# Mutating a minibinder against the UPF0102 protein COU86_00570

The target is COU86_00570, a UPF0102 family protein from Candidatus Roizmanbacteria, or possibly one domain of it.

Target sequence: MGKNNLVTGKIGENLSASYLIDHGFEIINRNFYSRWGEIDLIAKKDNKVYFFEVKTRIGTDKGQPYEAVNYYKLIGLKRAINYYLLKNKLNDCKLSLEIISVELNSDKSLKKLKIYQGPEMR

The site centres on a target helix bearing Lys78, Arg79, Asn82, Tyr83, Leu86 and Lys87. It continues through the loop from Lys89 to Lys94 into a strand at Leu95, and is flanked by Arg35 and Trp36 and by the C-terminal tail. The binder, 65 residues long, approaches with its N-terminal loop and its first and third helices.

Starting binder: MNLYFSYEGQMEALDTMERELKNDNSPKGIEAKRLIKKAKKVLKEKGPNAKEYIDLALQVYDTLQ

Backbone model:
Amino acid sequence: MGKNNLVTGKIGENLSASYLIDHGFEIINRNFYSRWGEIDLIAKKDNKVYFFEVKTRIGTDKGQPYEAVNYYKLIGLKRAINYYLLKNKLNDCKLSLEIISVELNSDKSLKKLKIYQGPEMR
Amino acid sequence: MNLYFSYEGQMEALDTMERELKNDNSPKGIEAKRLIKKAKKVLKEKGPNAKEYIDLALQVYDTLQ
Repeated sequence: MGKNNLVTGKIGENLSASYLIDHGFEIINRNFYSRWGEIDLIAKKDNKVYFFEVKTRIGTDKGQPYEAVNYYKLIGLKRAINYYLLKNKLNDCKLSLEIISVELNSDKSLKKLKIYQGPEMR
Repeated sequence: MNLYFSYEGQMEALDTMERELKNDNSPKGIEAKRLIKKAKKVLKEKGPNAKEYIDLALQVYDTLQ
């Protein structure tokens, strides 16, 4: 269970990165770590910077394809994003926080991948 | 639709770092707070070299983490 969750998460992140690249995004960072939290994927497209939280599950009747980020997680993500912007001197650019939902089959092949717009950042 | 301009994020990050250090009276804590205040001023006034002041503030701040 715990071991499979780590592998499942990494598979989901790799699939998400491949999907983003195939759709014209440039991956500029992965697994950016800060004291307030981790940002799974950071990508850029058309002068806009995207911050992605990747949620991966093995496809079952359990759970939903999209789950809202809880309040405390959102605070941490906002702080981590702002710190990333500061360290990388990203000013005067548009930003978006989005959620990538990855469903895998039991054999860990891709079943479904969807991107949802995340909550308001202000 | 959830657009967030990096200027506001940079100011908020500097504010968060400064608030975190409010009670840090070590020499490095005092230096970091001074540099953060300078970086905020230059960034707010759109002055030249905001990047350099931010880098200086980060260099000291990161040693405290």

All structures and changes in binding described here come from computation, with nothing measured at the bench. Each design is made from, and compared with, the best one so far, called the template. Mutated residues always belong to the binder, and the partners they contact belong to the target.

## 1. Tyr4→Leu and Glu8→Arg

This pair is predicted to be deleterious. In the template, Tyr4 of the N-terminal loop lies against the target's Leu95, Met121 and Arg122, while Glu8 in helix 1 has no lasting partner. The variant cannot be placed reliably. Losing the ring could matter, as could adding positive charge near a basic surface.

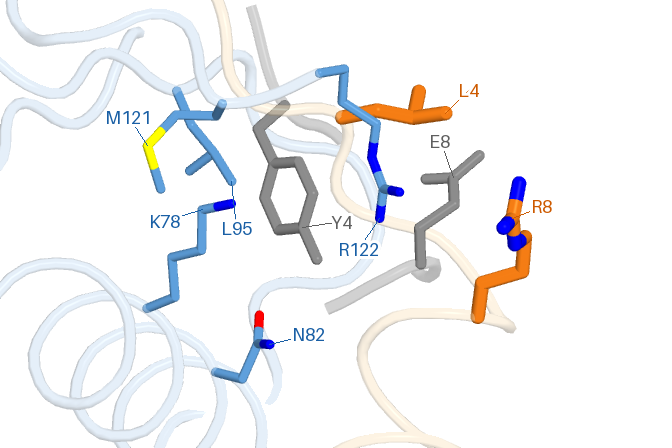
Tyr4→Leu and Glu8→Arg near target Lys78, Asn82, Leu95, Met121 and Arg122, with old side chains gray, new ones orange and target residues blue. Each close-up shows one of several predicted models, with close polar atoms joined by dashes; the text goes by what most predictions agree on, which may be fewer bonds.

## 2. Ile54→Val

With Ile54→Val, the design is expected to be a weaker binder. Ile54, in helix 3, rests on the target's Leu86, and shortening it leaves the binding mode uncertain. Valine is only one carbon smaller, so this hydrophobic contact, or the binder core behind it, probably needs the full reach of isoleucine.

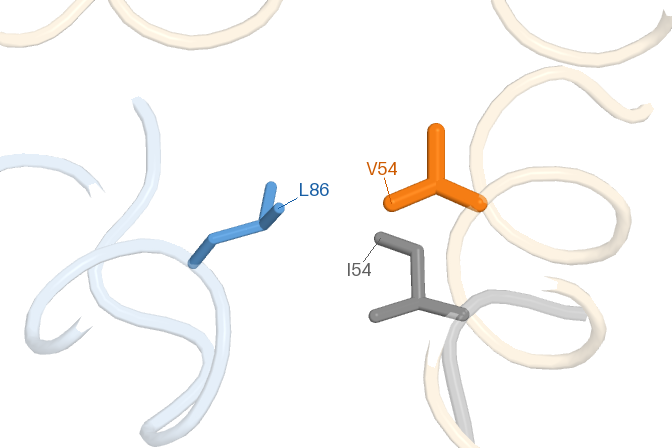
Ile54→Val beside target Leu86.

## 3. Thr16→Ser and Lys51→Gln

These mutations come out ahead in the prediction and become the template. In helix 1, Ser16 keeps the contact threonine had with the target's Trp36. In helix 3, Lys51 lay against the target's Lys89, whereas Gln51 hydrogen bonds to Asn91. Elsewhere the binder's Phe5 gains target Leu86 and its Tyr61 gains Tyr83, though its Leu58 lets go of Lys87. Separating two lysines is a plausible benefit, but neither mutation is tested alone.

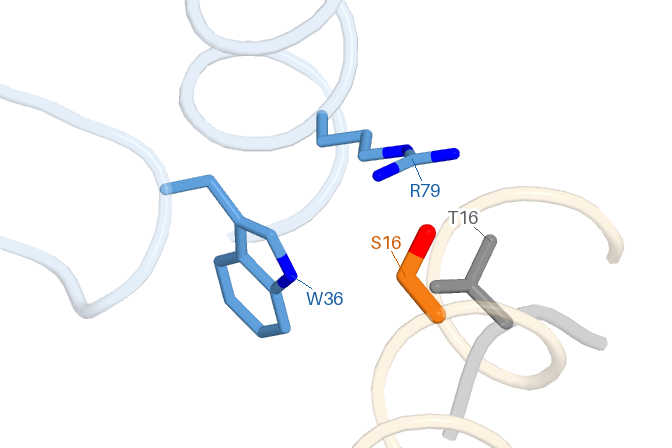
Thr16→Ser beside target Trp36 and Arg79.

## 4. Tyr4→Ile and Gln10→Ile

The two isoleucines are predicted to be very harmful. In this template, loop residue Tyr4 lies along the target's Asp92, Cys93 and Lys94, hydrogen bonding to the Asp92 backbone. Gln10 in helix 1 touches Leu86 and hydrogen bonds to Asn91. An isoleucine side chain can make neither bond, which may be why no dependable complex emerges.

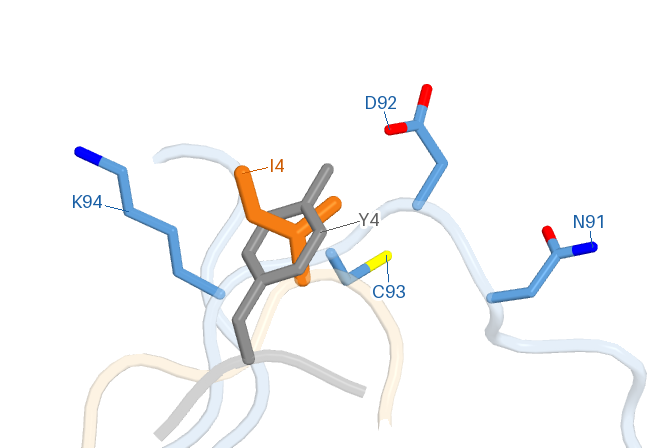
Tyr4→Ile near target Asn91, Asp92, Cys93 and Lys94.

## 5. Ser6→Gly

Ser6→Gly is predicted to be beneficial and is carried forward. This loop position only grazes the target's Asp92, before and after, so its own contacts explain little. The binder's Tyr4 does gain a hydrogen bond to Asp92, and glycine's backbone freedom may help the loop settle.

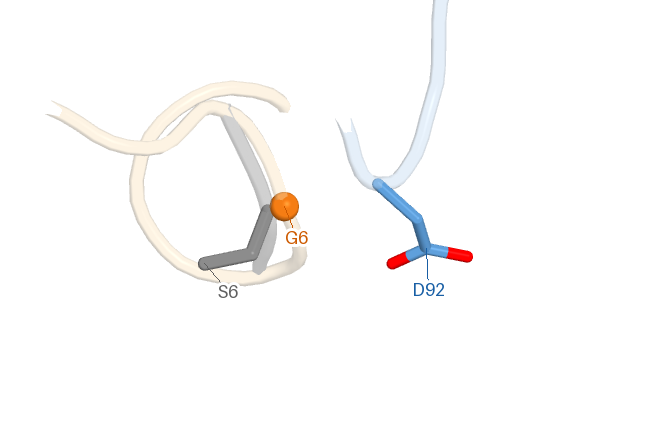
Ser6→Gly next to target Asp92.

## 6. Met1→Val and Glu8→Ile

The prediction puts this design about level with the template, which is kept. At the start of the loop, Met1 lies against the target's Gln117 and Glu120, while Val1 makes a backbone hydrogen bond to Gln117. In helix 1, Ile8 gives up glutamate's faint contact with Arg122. The binder's Phe5 also slips off target Asn91. Both mutated positions seem peripheral.

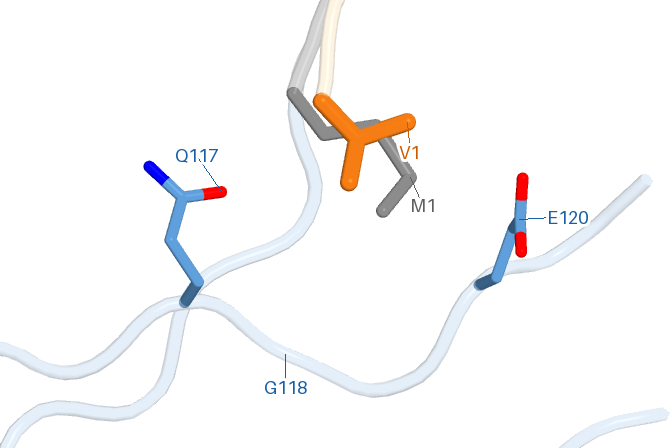
Met1→Val near target Gln117, Gly118 and Glu120.

## 7. Glu20→Ala

The Glu20→Ala design is expected to be a stronger binder, and it takes over as the template. Glu20, in helix 1, forms a salt bridge with the target's Arg35. Alanine loses that bridge but still touches the arginine. The contacts do not account for the gain, though exposed salt bridges often contribute little and alanine favors a helix.

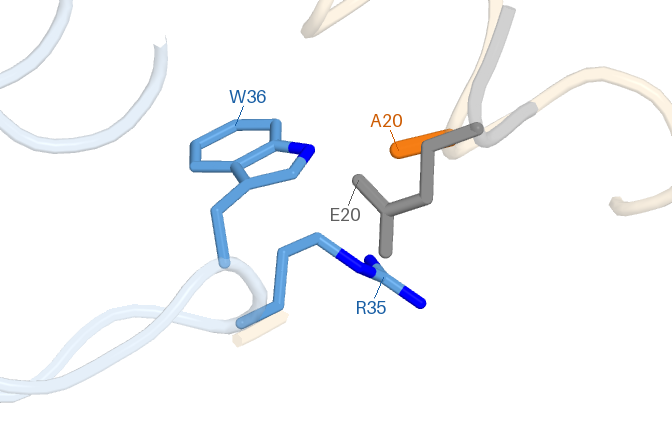
Glu20→Ala beside target Arg35 and Trp36.

## 8. Ser16→Asp and Tyr61→Arg

This design falls far behind in the prediction. The template has Ser16 of helix 1 against the target's Trp36, and Tyr61 of helix 3 against Tyr83. The variant has no trustworthy placement. Both mutations put charge against an aromatic ring, and arginine also approaches the target's basic residues, so either could be responsible.

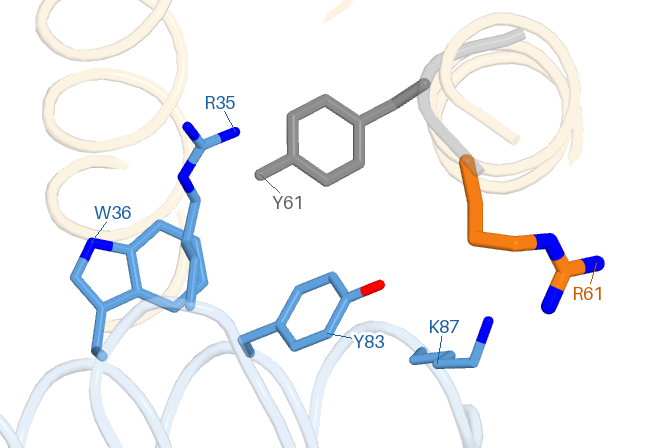
Tyr61→Arg near target Arg35, Trp36, Tyr83 and Lys87, with the variant laid onto the earlier design's pose.

## 9. Gln10→His

On its own, Gln10→His is predicted to be strongly deleterious. Histidine still reaches from helix 1 to the target's Leu86 and Asn91, but the hydrogen bond to Asn91 is gone. The binder's Gln51 loses its bond to that asparagine too, and a new contact between binder Phe5 and target Leu95 does not compensate. Glutamine's flexible amide appears to organize this polar cluster in a way that a rigid ring cannot.

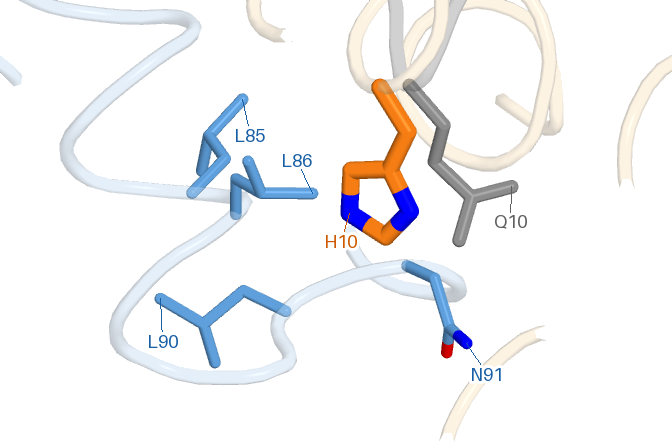
Gln10→His among target Leu85, Leu86, Leu90 and Asn91.

## 10. Phe5→His and Asp55→Tyr

A much weaker binder is expected from this pair. Loop residue Phe5 nestles among the target's Asn82, Leu85, Leu86, Leu90 and Asn91, with backbone hydrogen bonds to Asp92 and Cys93. His5 touches only Leu95. In helix 3, Tyr55 forfeits aspartate's salt bridge to Lys89 and finds no replacement. The binder's Tyr4 and Gln10 also lose contacts with the target loop. A polar ring probably suits the leucine patch poorly, although the lost bridge may contribute.

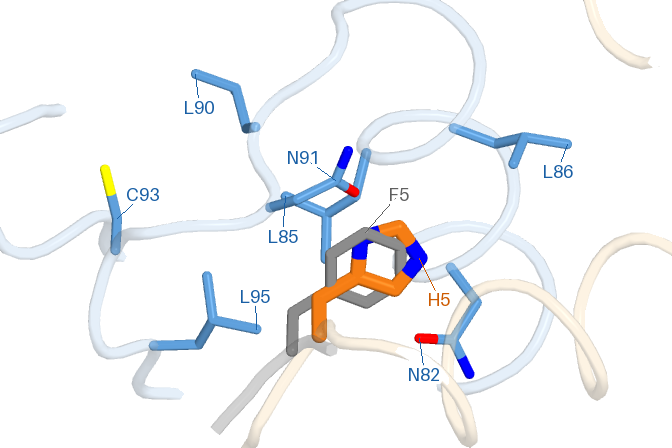
Phe5→His near target Asn82, Leu85, Leu86, Leu90, Asn91, Cys93 and Leu95.

## 11. Leu3→Glu and Arg19→Glu

Together these glutamates are predicted to be helpful, and both are retained. In the loop, Glu3 preserves leucine's backbone pairing with the target's Leu95 and its contacts with Leu95 and Met121. It adds a hydrogen bond to the Met121 backbone, but sits near the like-charged Glu120. In helix 1, Arg19 was close to the target's Arg79, while Glu19 has no steady partner. Relief of that repulsion may be the benefit.

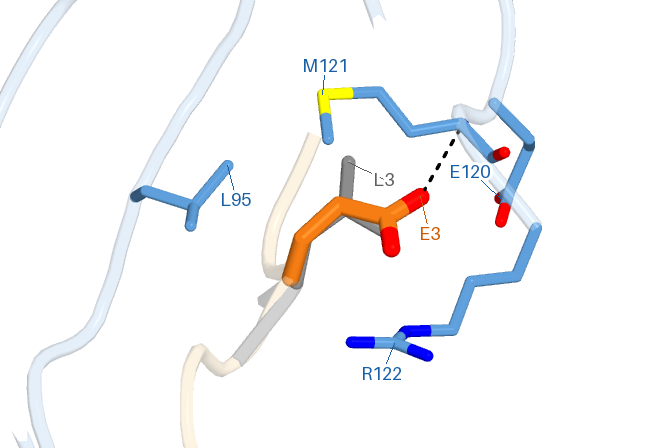
Leu3→Glu near target Leu95, Glu120, Met121 and Arg122.

## 12. Ser16→Glu

Ser16→Glu comes out far behind in the prediction. Serine fits against the target's Trp36 from helix 1, and with glutamate there the complex is no longer modelled with confidence. A longer, charged side chain may be hard to accommodate beside the indole ring.

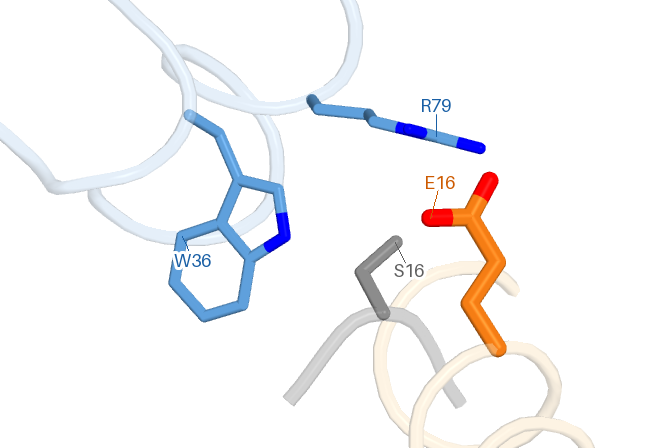
Ser16→Glu beside target Trp36 and Arg79.

## 13. Tyr4→Arg and Glu12→Tyr

This combination is predicted to be beneficial and becomes the template. In the loop, Tyr4 hydrogen bonded to the target's Asp92 and touched Cys93. Arg4 forms a salt bridge with Asp92, bonds to its backbone, and lies along Cys93 and Lys94 despite the lysine's like charge. In helix 1, Tyr12 trades glutamate's hydrogen bond to Asn82 and salt bridge to Arg122 for broad contact with Lys78, Arg79 and Asn82. The binder's Phe5 loses touch with target Asn91. Either the new ion pair or the ring lying across long side chains could supply the gain.

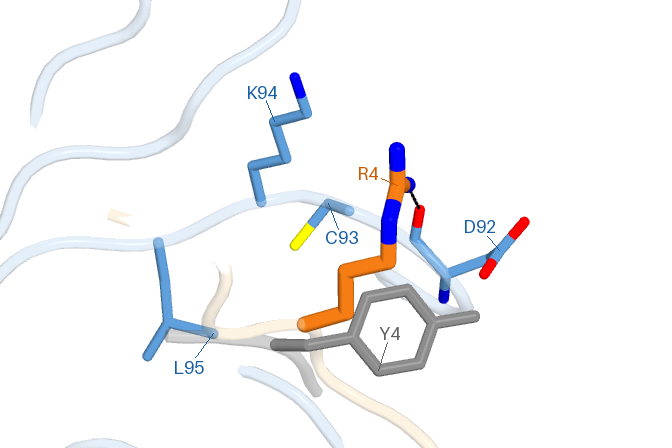
Tyr4→Arg along target Asp92, Cys93, Lys94 and Leu95.

## 14. Glu3→Leu

Restoring leucine with Glu3→Leu is predicted to be neutral, so Glu3 stays. Both side chains touch the target's Leu95, and the backbone pairing survives, while leucine removes the like charge near Glu120. This loop position seems to work mainly through its backbone. That points toward Arg19→Glu as the useful half of design 11, although the template has since changed.

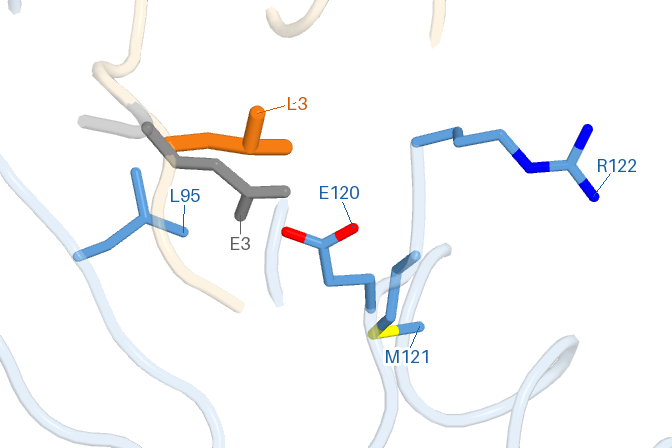
Glu3→Leu near target Leu95, Glu120, Met121 and Arg122.

## 15. Met1→Thr and Tyr12→Asn

These mutations are predicted to be harmless but bring no gain, and the template is unchanged. At the loop's tip, Met1 only brushes the target's Lys48, Leu95 and Gln117, whereas Thr1 rests on Glu120. In helix 1, Asn12 gives up Lys78 and Arg79 but hydrogen bonds to Asn82. The binder's Arg4 also loses its salt bridge to target Asp92. Neither that bridge nor the tyrosine ring looks indispensable, though the new contacts may offset their loss.

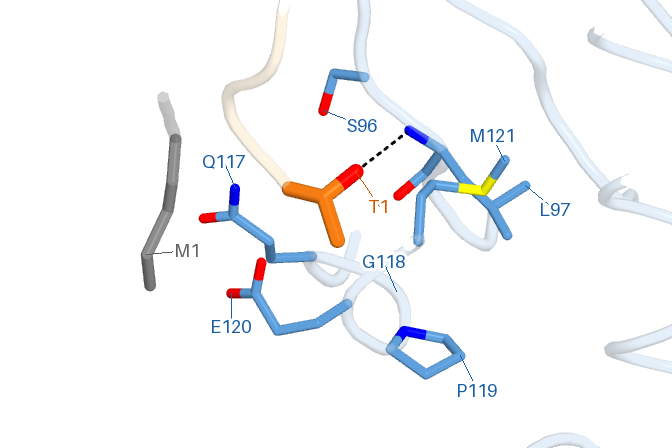
Met1→Thr near target Gln117, Pro119, Glu120 and Met121, with the old binder laid onto the new pose.

## 16. Asp55→Ser and Tyr61→Arg

This pair in helix 3 is expected to give a far weaker binder. It takes away Asp55, which pairs with the target's Lys89, and the Tyr61 ring, which meets Tyr83. No reliable binding mode is found. Each position has now changed in two heavily penalized designs, but never alone, so their shares remain uncertain.

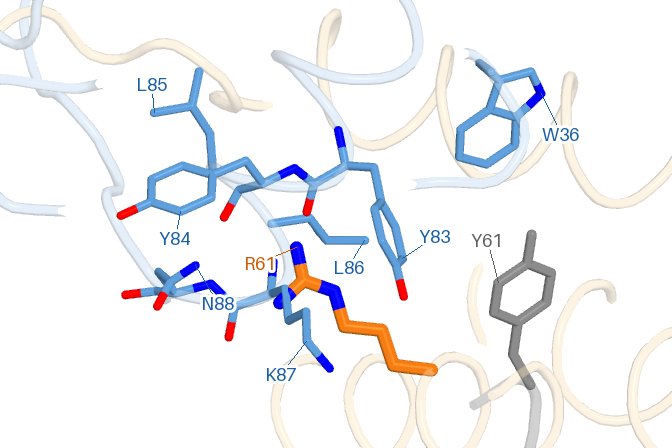
Tyr61→Arg near target Trp36, Tyr83 and Lys87, with the variant laid onto the earlier design's pose.

## 17. Ser16→Glu

On the present template, Ser16→Glu is predicted to be harmful, though less severely than in design 12. Serine in helix 1 now touches both Trp36 and Arg79 of the target. Glutamate keeps these contacts and forms a salt bridge with Arg79, and the binder's Glu3 gains one with target Arg122. However, binder Arg4 loses its bridge to Asp92 and its contact with Cys93, and binder Ala20 loses a backbone hydrogen bond to Arg35. The larger side chain may shift the binder at a cost that the new bridges cannot repay.

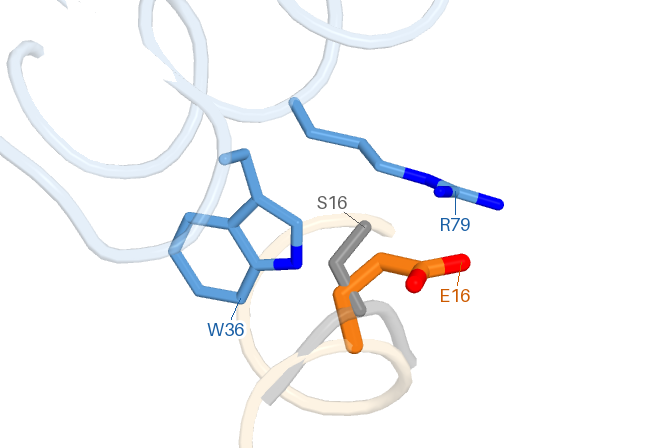
Ser16→Glu between target Trp36 and Arg79.

## 18. Gln51→Ser

Gln51→Ser makes little difference in the prediction and is not adopted. From helix 3, glutamine touches the target's Lys89 and hydrogen bonds to Asn91, whereas serine scarcely reaches Lys89. The backbone bond from binder Ala20 to target Arg35 also disappears. Gln51's hydrogen bond thus seems dispensable, suggesting that any contribution from this position in design 3 came from removing lysine.

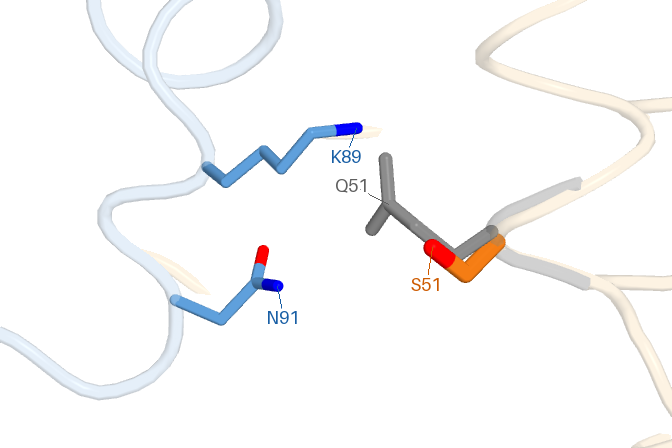
Gln51→Ser near target Lys89 and Asn91.

## 19. Arg4→Trp and Phe5→Leu

This design comes out behind in the prediction, and the template stands. Arg4 had engaged the target's Asp92, Cys93 and Lys94, while Phe5 lay against Asn82, Leu85 and Leu86 and paired with the target backbone. Neither replacement holds a steady contact, and the binder's Glu3 leaves target Leu95, so the loop appears to peel away. Binder Ala20 also loses its bond to Arg35. New contacts from binder Gln10 to Asn91 and Leu58 to Lys87 do not make up for this.

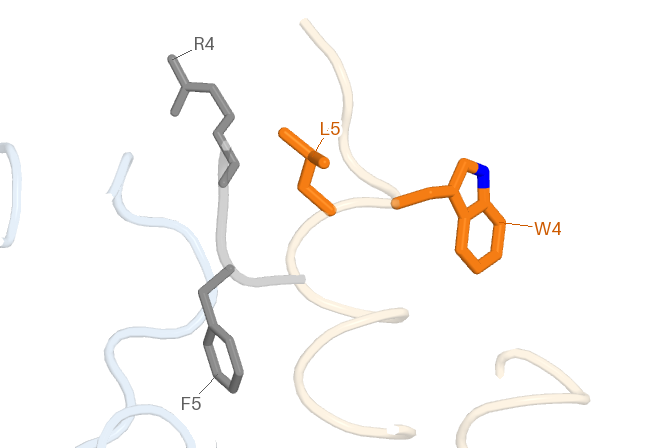
Arg4→Trp and Phe5→Leu, with the old binder laid onto the new pose and no target residue close enough to draw.

## What this target wants from a binder

The best overall is design 13, which carries Leu3→Glu, Tyr4→Arg, Ser6→Gly, Glu12→Tyr, Thr16→Ser, Arg19→Glu, Glu20→Ala and Lys51→Gln. It is predicted to be a much stronger binder than the starting design, with a confidently modelled interface.

Final binder: MNERFGYEGQMYALDSMEEALKNDNSPKGIEAKRLIKKAKKVLKEKGPNAQEYIDLALQVYDTLQ

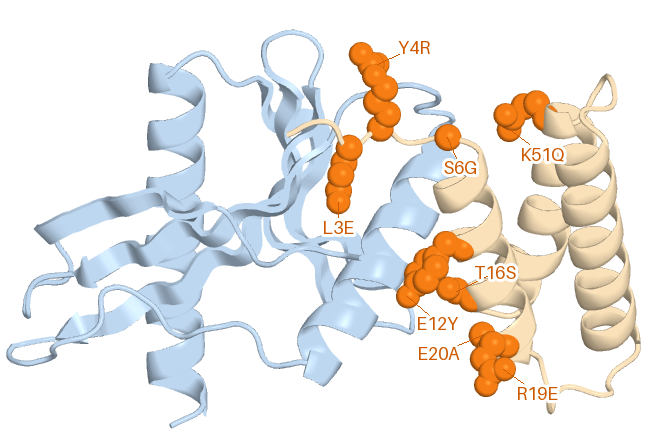
The final complex, with the target pale blue, the binder pale orange and side chains that differ from the start as orange spheres.

The predictions favor a hydrophobic centre around the target's Leu86 and Tyr83, supplied by the binder's Phe5, Ala13, Leu14, Met17, Ile54, Leu58 and Tyr61. Of these, only Ile54 is mutated alone, and even valine there is unfavorable. Around that centre they favor binder Gln10 bonding to target Asn91, with binder Asp55 and Asp62 facing Lys89 and Lys87, although Asp62 is never varied.

The binder's N-terminal loop does best when its backbone pairs with the target between Asp92 and Leu95, with Phe5 as the apparent anchor and glycine at position 6. Arginine or tyrosine at position 4 can hydrogen bond to target Asp92. Small residues are preferred at binder positions 16 and 20, beside the target's Trp36 and Arg35, while positions 1, 3, 12 and 51 allow some latitude.

The predictions argue against acidic residues at binder position 16, against replacing Gln10 or Phe5, and probably against positive charge at positions 19, 51 and 61, near basic target residues. An added salt bridge is no guarantee of better predicted binding here, and counts for little if the surrounding fit suffers.